# Designing a minibinder for ribosome-binding factor A

The target is bacterial ribosome-binding factor A: MKNIRRLRLEAFIRRSVEGQLVMMDDPDLRLLTVTRIDLSNDTRLAKVYVSSLSSDESGQKALMAALSRASGKFQQRLAADVSMRFTPLLSFHFDQGFVKGTQVVELLTELEKNEKKDPADS

The starting binder has 64 residues and three helices: SLSFEEKVLNANLVLHYRKLMERARRAGFSEEELARFEQRIKREIAKHKGFDKEYFERVLALLQ

The site spans the target's helical residues from Arg14 to Leu31, strand and loop residues around Thr33 and Leu53, and a helical stretch from Lys100 to Glu115. Every structure and every change in binding described here is computed, with nothing measured at the bench. Substitutions are always in the binder, and the residues it touches are the target's. Each variant is built on, and compared with, the best design so far.

## The strands and the flanking helices

In helix 1, the binder's His16 rests on target Ser51 and Leu53. What does p.His16Phe do?

Prediction: The effect is neutral, and His16 stays. Phenylalanine also reaches Thr33 and Ser52, but binder Leu20 and Arg40 lose some packing, perhaps cancelling the gain.

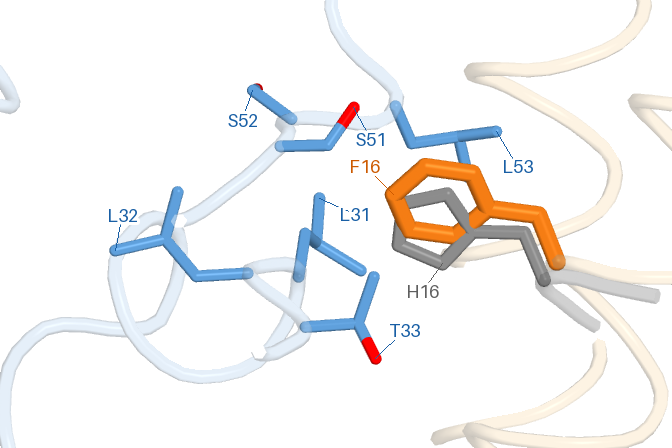
p.His16Phe near Thr33, Ser51 and Leu53, with the old side chain gray, the new one orange and target residues blue. Throughout, dashed lines are the polar contacts of just the one model drawn; the discussion ignores those that don't recur across predictions.

The binder's Phe29 touches Val22, Ile45 touches Leu53, and Leu62 lies against Leu107, Leu108 and Leu111. How do p.Phe29Met, p.Ile45Met and p.Leu62His fare together?

Prediction: The calculation favors them, and all three are carried forward. The methionines only graze their partners, while His62 keeps Leu108 and hydrogen-bonds to Glu115. That polar contact may help, but no substitution can be credited separately.

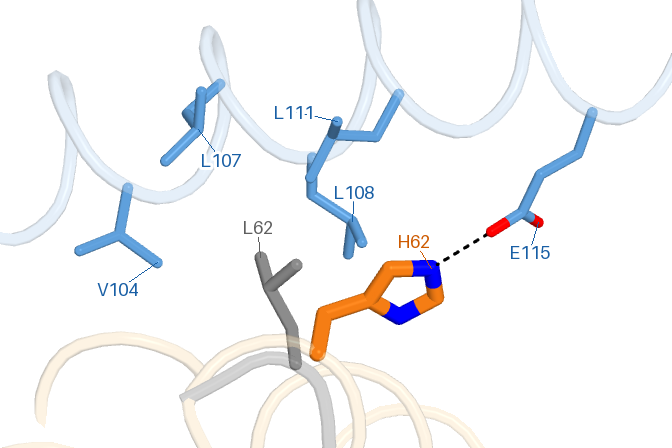
p.Leu62His beside target Leu108, Leu111 and Glu115.

Binder Lys7 leans on Val105. What happens with p.Lys7Ile?

Prediction: The effect is negative. Ile7 finds no lasting partner, and binder Ala11 loses Gly101 and Val104. The short, branched side chain probably lacks lysine's reach.

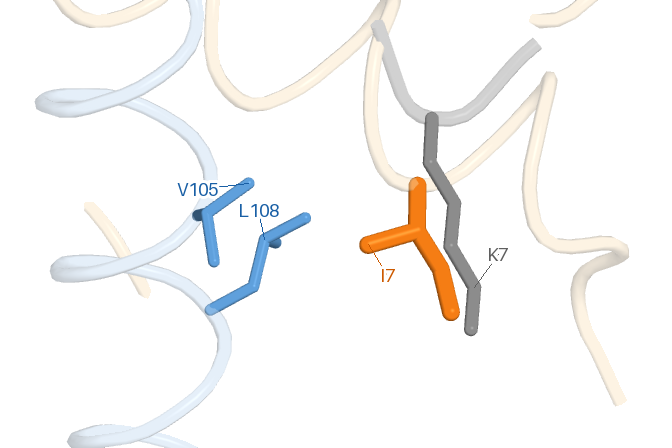
p.Lys7Ile with target Val105 and Leu108.

Binder Lys19 now touches Thr33 and sits near the target's Lys100. What follows from p.Lys19Gln?

Prediction: The effect is positive, and Gln19 is kept. It retains Thr33 and hydrogen-bonds to the Val34 backbone, while binder His16 gains a hydrogen bond to Thr33. A neutral amide plausibly relieves repulsion while still offering polar contacts.

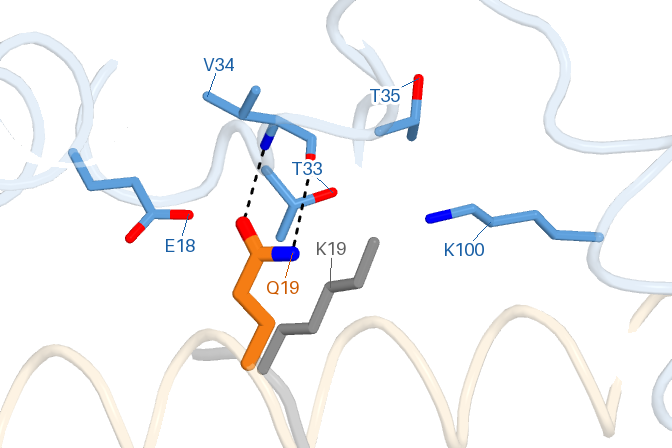
p.Lys19Gln among target Thr33, Val34 and Lys100.

## Along helix 1

The binder's Val8 touches Gly101, Leu20 touches Leu31 and Thr33, and Val59 touches Leu108. What about p.Val8Leu, p.Leu20Ile and p.Val59His?

Prediction: This variant is strongly disfavored. The binder shifts, with Leu8 meeting Val104, Val105 and Leu108, and His59 hydrogen-bonding to Glu115. Ile20 keeps leucine's partners. Added bulk at 8 or 59 may displace the binder, though the causes cannot be separated.

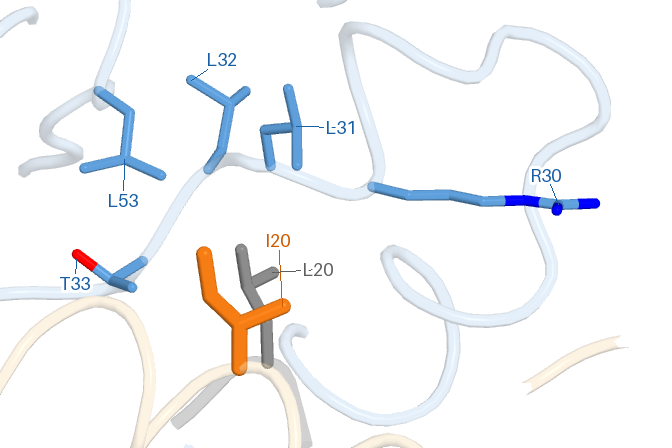
p.Leu20Ile against target Leu31 and Thr33.

Binder Asn12 hydrogen-bonds to the backbone of Gly97 and Gly101. How does p.Asn12Ala compare?

Prediction: The effect is strongly negative. Ala12 touches Val99, the binder moves, and its Phe4 and Lys7 leave Val105. A methyl group cannot hydrogen-bond, so the amide probably helps position helix 1 at this stage.

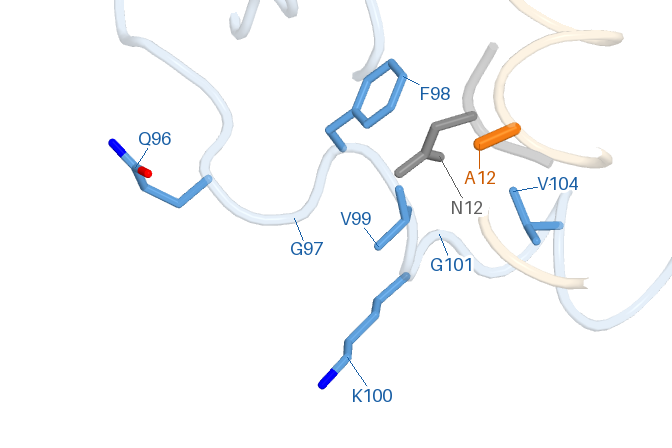
p.Asn12Ala near target Gly97, Val99 and Gly101.

One turn along, binder Leu15 contacts Lys100 and Val104. What does p.Leu15His bring?

Prediction: The calculation disfavors it. His15 keeps only Lys100, and binder His62 loses its bond to Glu115. A polar ring seems a poorer partner for valine than leucine is.

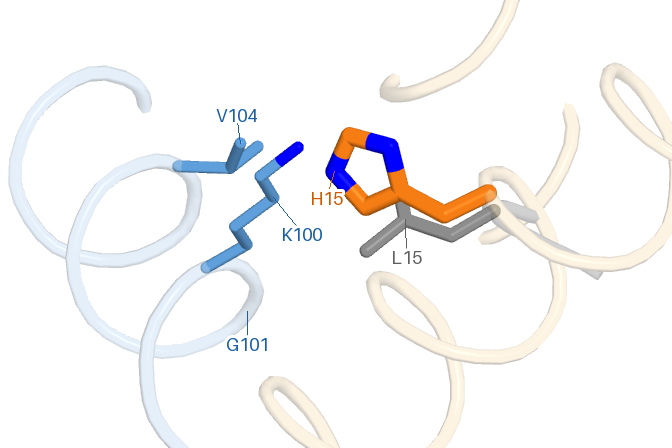
p.Leu15His beside target Lys100 and Val104.

Binder Asn12 holds the glycine backbones, Leu20 covers Leu31 and Thr33, and Arg40 contacts Pro27 and Leu31 while forming a salt bridge with Asp28. What of p.Asn12Asp, p.Leu20Pro and p.Arg40Ala?

Prediction: Their joint effect is negative. Asp12 still bonds to Gly101, but Pro20 loses Thr33 and Ala40 merely brushes Leu31. The missing salt bridge and a proline within a helix are both plausible costs.

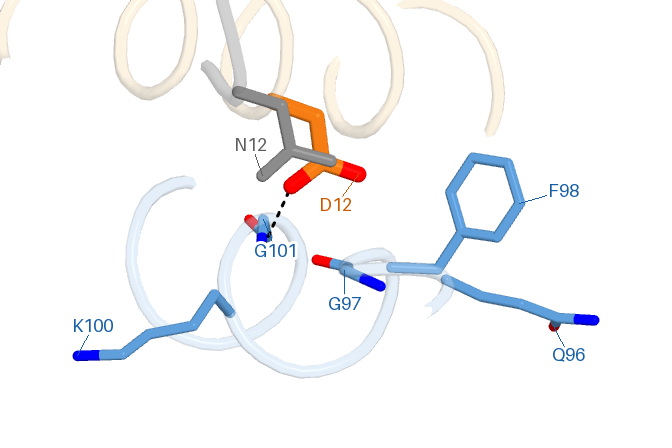
p.Asn12Asp with target Gly97, Phe98 and Gly101.

With binder Asn12 and Leu20 making those same contacts, and Tyr55 on Leu108, how do p.Asn12Gln, p.Leu20Lys and p.Tyr55Phe perform?

Prediction: They are heavily disfavored. In a shifted pose, Gln12 bonds to the Val99 backbone, Lys20 bonds to the Arg30 and Leu32 backbones, and Phe55 adds Leu111. The new contacts apparently fail to compensate for the displacement, whose source is unresolved.

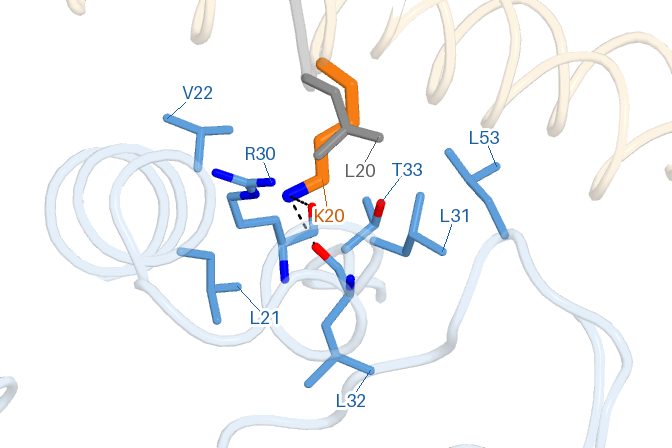
p.Leu20Lys near target Arg30, Leu31 and Leu32.

## Helix 3 and the polar contacts

Binder Gln19 bonds to the Val34 backbone, Arg40 pairs with Asp28, and His62 bonds to Glu115. What results from p.Gln19Met, p.Arg40Tyr and p.His62Trp?

Prediction: The effect is large and negative. Met19 retains only Thr33, Tyr40 replaces the salt bridge with a hydrogen bond, and Trp62 spreads over Val104, Leu107, Leu108 and Leu111 without Glu115. Together they suggest that extra packing is a poor exchange for these polar contacts.

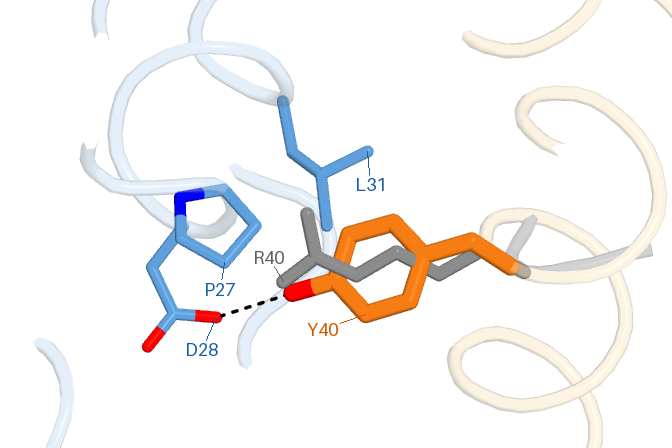
p.Arg40Tyr beside target Pro27, Asp28 and Leu31.

Binder Arg26 pairs with Glu18 near Arg15, Tyr55 touches Leu108, and His62 touches Leu108, Leu111 and Glu115. What do p.Arg26Tyr, p.Tyr55Ile and p.His62Phe do?

Prediction: The variant is disfavored. Tyr26 hydrogen-bonds to Arg15 but gives up the salt bridge, Ile55 has no stable contact, and Phe62 packs on Leu107 and Leu111 without bonding to Glu115. Any of these losses could contribute.

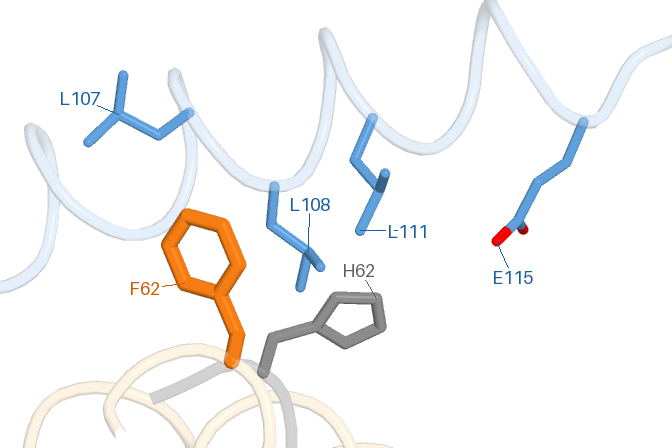
p.His62Phe with target Leu107, Leu111 and Glu115.

Binder Gln19 contacts Thr33 and Val34, Tyr55 contacts Leu108, and Arg58 pairs with Glu112. How does the design respond to p.Gln19Arg, p.Tyr55Arg and p.Arg58Glu?

Prediction: The effect is sharply negative, and the binder shifts. Arg19 skims Thr33 and Gln103, Arg55 pairs with Glu115, and Glu58 loses steady contact. An acid facing this acidic stretch is one possible cause.

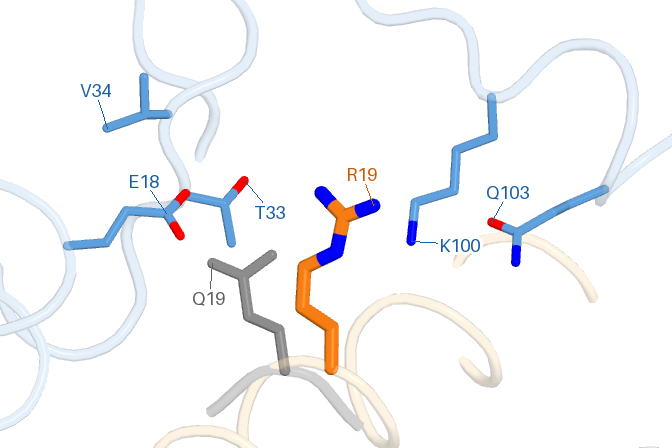
p.Gln19Arg near target Thr33, Val34 and Gln103.

## Around Glu18 and Thr33

Binder Arg23 packs against Glu18, Leu21 and Val22 and bonds to the Arg30 and Leu32 backbones. What is the effect of p.Arg23Asn?

Prediction: It is positive, and Asn23 joins the best design so far. Asparagine keeps only Glu18 and Val22, but binder Ala27 gains Met23, Phe37 gains Val22, and Met45 settles on Leu53. The smaller residue may let these surfaces approach. Binder Asn12 loses its glycine bonds, so this arrangement seems not to need them.

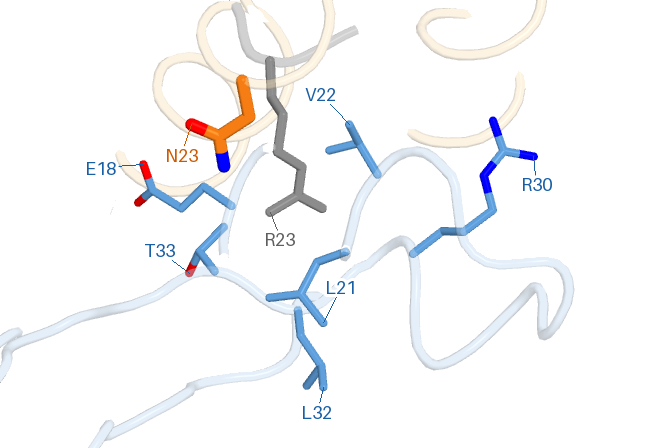
p.Arg23Asn among target Glu18, Val22, Arg30 and Leu32.

Binder Gln19 now hydrogen-bonds to Glu18 and touches Thr33. What does p.Gln19Arg do alone?

Prediction: The calculation shows little difference, and Gln19 remains. Arg19 forms a salt bridge with Glu18 but approaches the target's Arg14, so attraction and repulsion may balance.

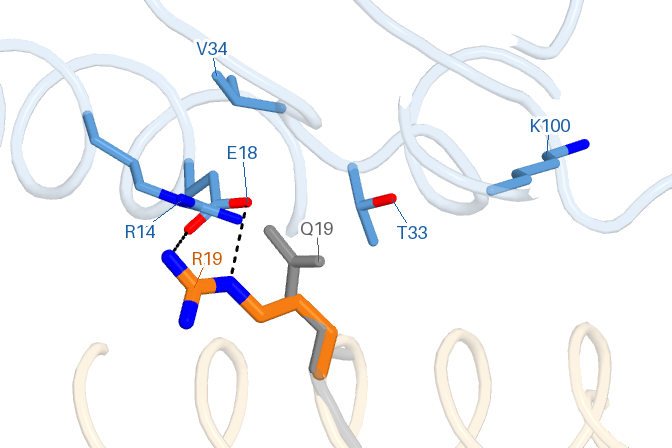
p.Gln19Arg with target Arg14, Glu18 and Thr33.

Binder Gln19 bonds to Glu18, Glu44 lies on Leu31 and Leu53, and Arg58 now pairs with Glu115. What about p.Gln19Tyr, p.Glu44Asn and p.Arg58Glu?

Prediction: The combination is disfavored. Tyr19 turns to Phe98 and Gln103, Asn44 keeps both leucines, and Glu58 faces the like-charged Glu115. Binder Arg40 also loses Asp28. Poorer charge pairing is a likely contributor.

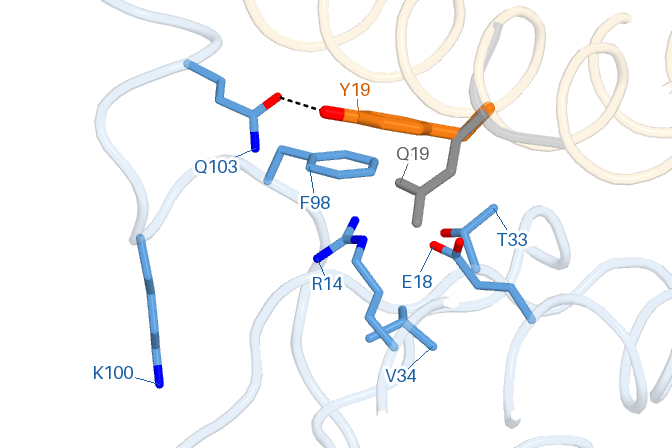
p.Gln19Tyr near target Glu18, Phe98 and Gln103.

Binder Leu20 sits among Leu31, Thr33 and Leu53. How does p.Leu20Phe fare?

Prediction: The effect is negative. Phe20 adds Leu32, but binder His16 loses its hydrogen bonds to Thr33 and Ser51. The ring may crowd its neighbor out of position.

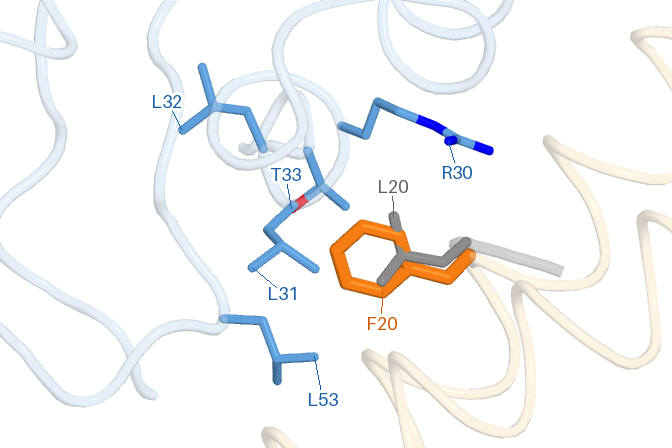
p.Leu20Phe against target Leu31, Leu32, Thr33 and Leu53.

## The target's leucine patches

In helix 2, binder Met45 touches Leu53. What happens with p.Met45Gln?

Prediction: The calculation disfavors it. Gln45 makes no persistent contact. Although similar in length to methionine, it ends in a polar amide that probably suits leucine poorly.

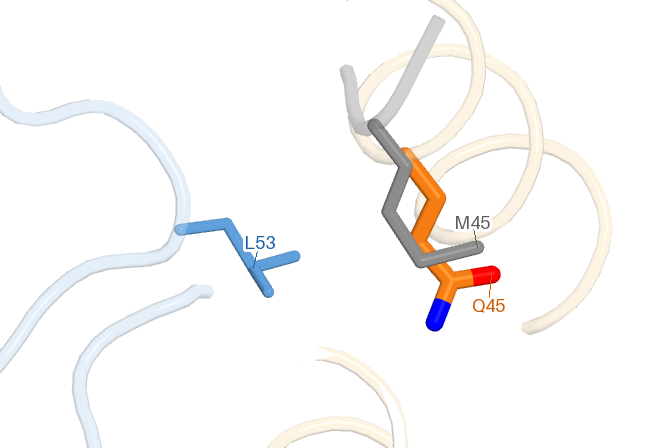
p.Met45Gln beside target Leu53.

Binder Glu44 lies across Leu31 and Leu53. What does p.Glu44Phe offer?

Prediction: Its effect is negative. Phe44 touches the same leucines, while binder His16 loses its Thr33 and Ser51 bonds and Leu20 loses Leu53. The bulk appears to disturb nearby packing.

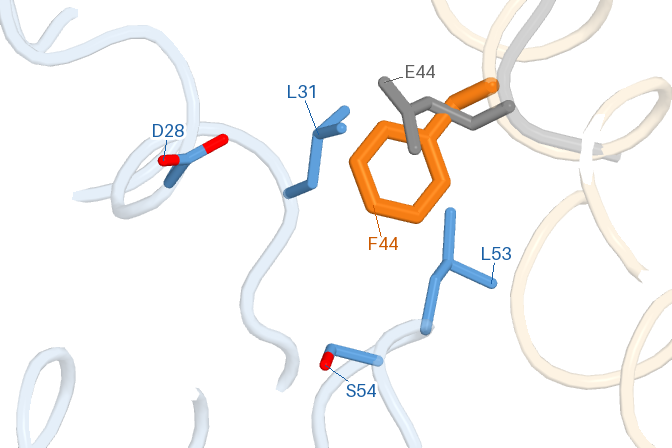
p.Glu44Phe with target Leu31 and Leu53.

In helix 3, binder Val59 meets Leu107 and Leu111. What changes with p.Val59Leu?

Prediction: The effect is essentially neutral, so Val59 stays. Leu59 touches the same partners, suggesting that either aliphatic residue serves.

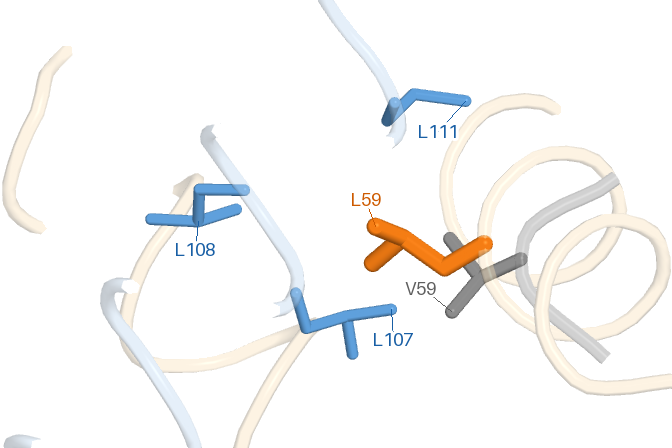
p.Val59Leu against target Leu107 and Leu111.

## The complex as a whole

The best design overall carries p.Lys19Gln, p.Arg23Asn, p.Phe29Met, p.Ile45Met and p.Leu62His: SLSFEEKVLNANLVLHYRQLMENARRAGMSEEELARFEQRIKREMAKHKGFDKEYFERVLAHLQ

The calculation favors it by a wide margin over the start and models its interface with confidence.

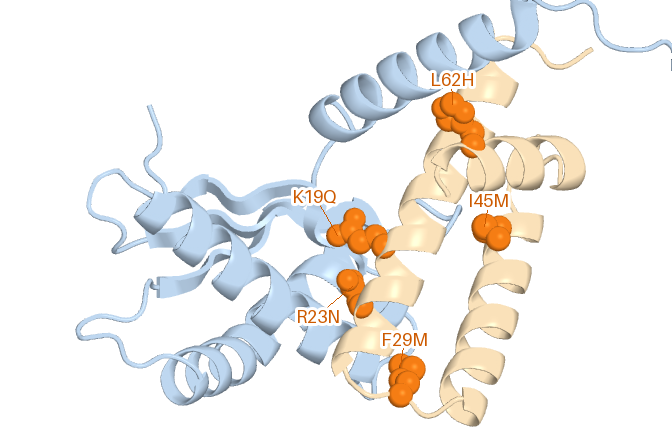
The final complex, with the target pale blue, the binder pale orange and the substituted side chains as orange spheres.

The predictions favor nonpolar side chains of moderate size on the target's hydrophobic patches: binder Leu20, Ile41 and Met45 around Leu53, and Val8, Ala11, Val59 and Leu63 along the helix bearing Val104 and Leu107. Leucine is preferred to histidine at binder position 15, and lysine to isoleucine at 7.

Polar contacts complete the modelled interface. Binder His16 bonds to Thr33 and Ser51, Gln19 to Glu18, and His62 now to Glu110, while Arg40 and Arg58 pair with Asp28 and Glu115. Asparagine is favored over arginine at 23, where it accompanies added packing on target Val22 and Met23, and it remains the safest choice at 12.

The calculations argue against phenylalanine at binder positions 20 and 44, glutamine at 45 and alanine at 12. Less certainly, because these changes come only in combinations, they discourage an acid at 58 and the loss of Arg40 or His62.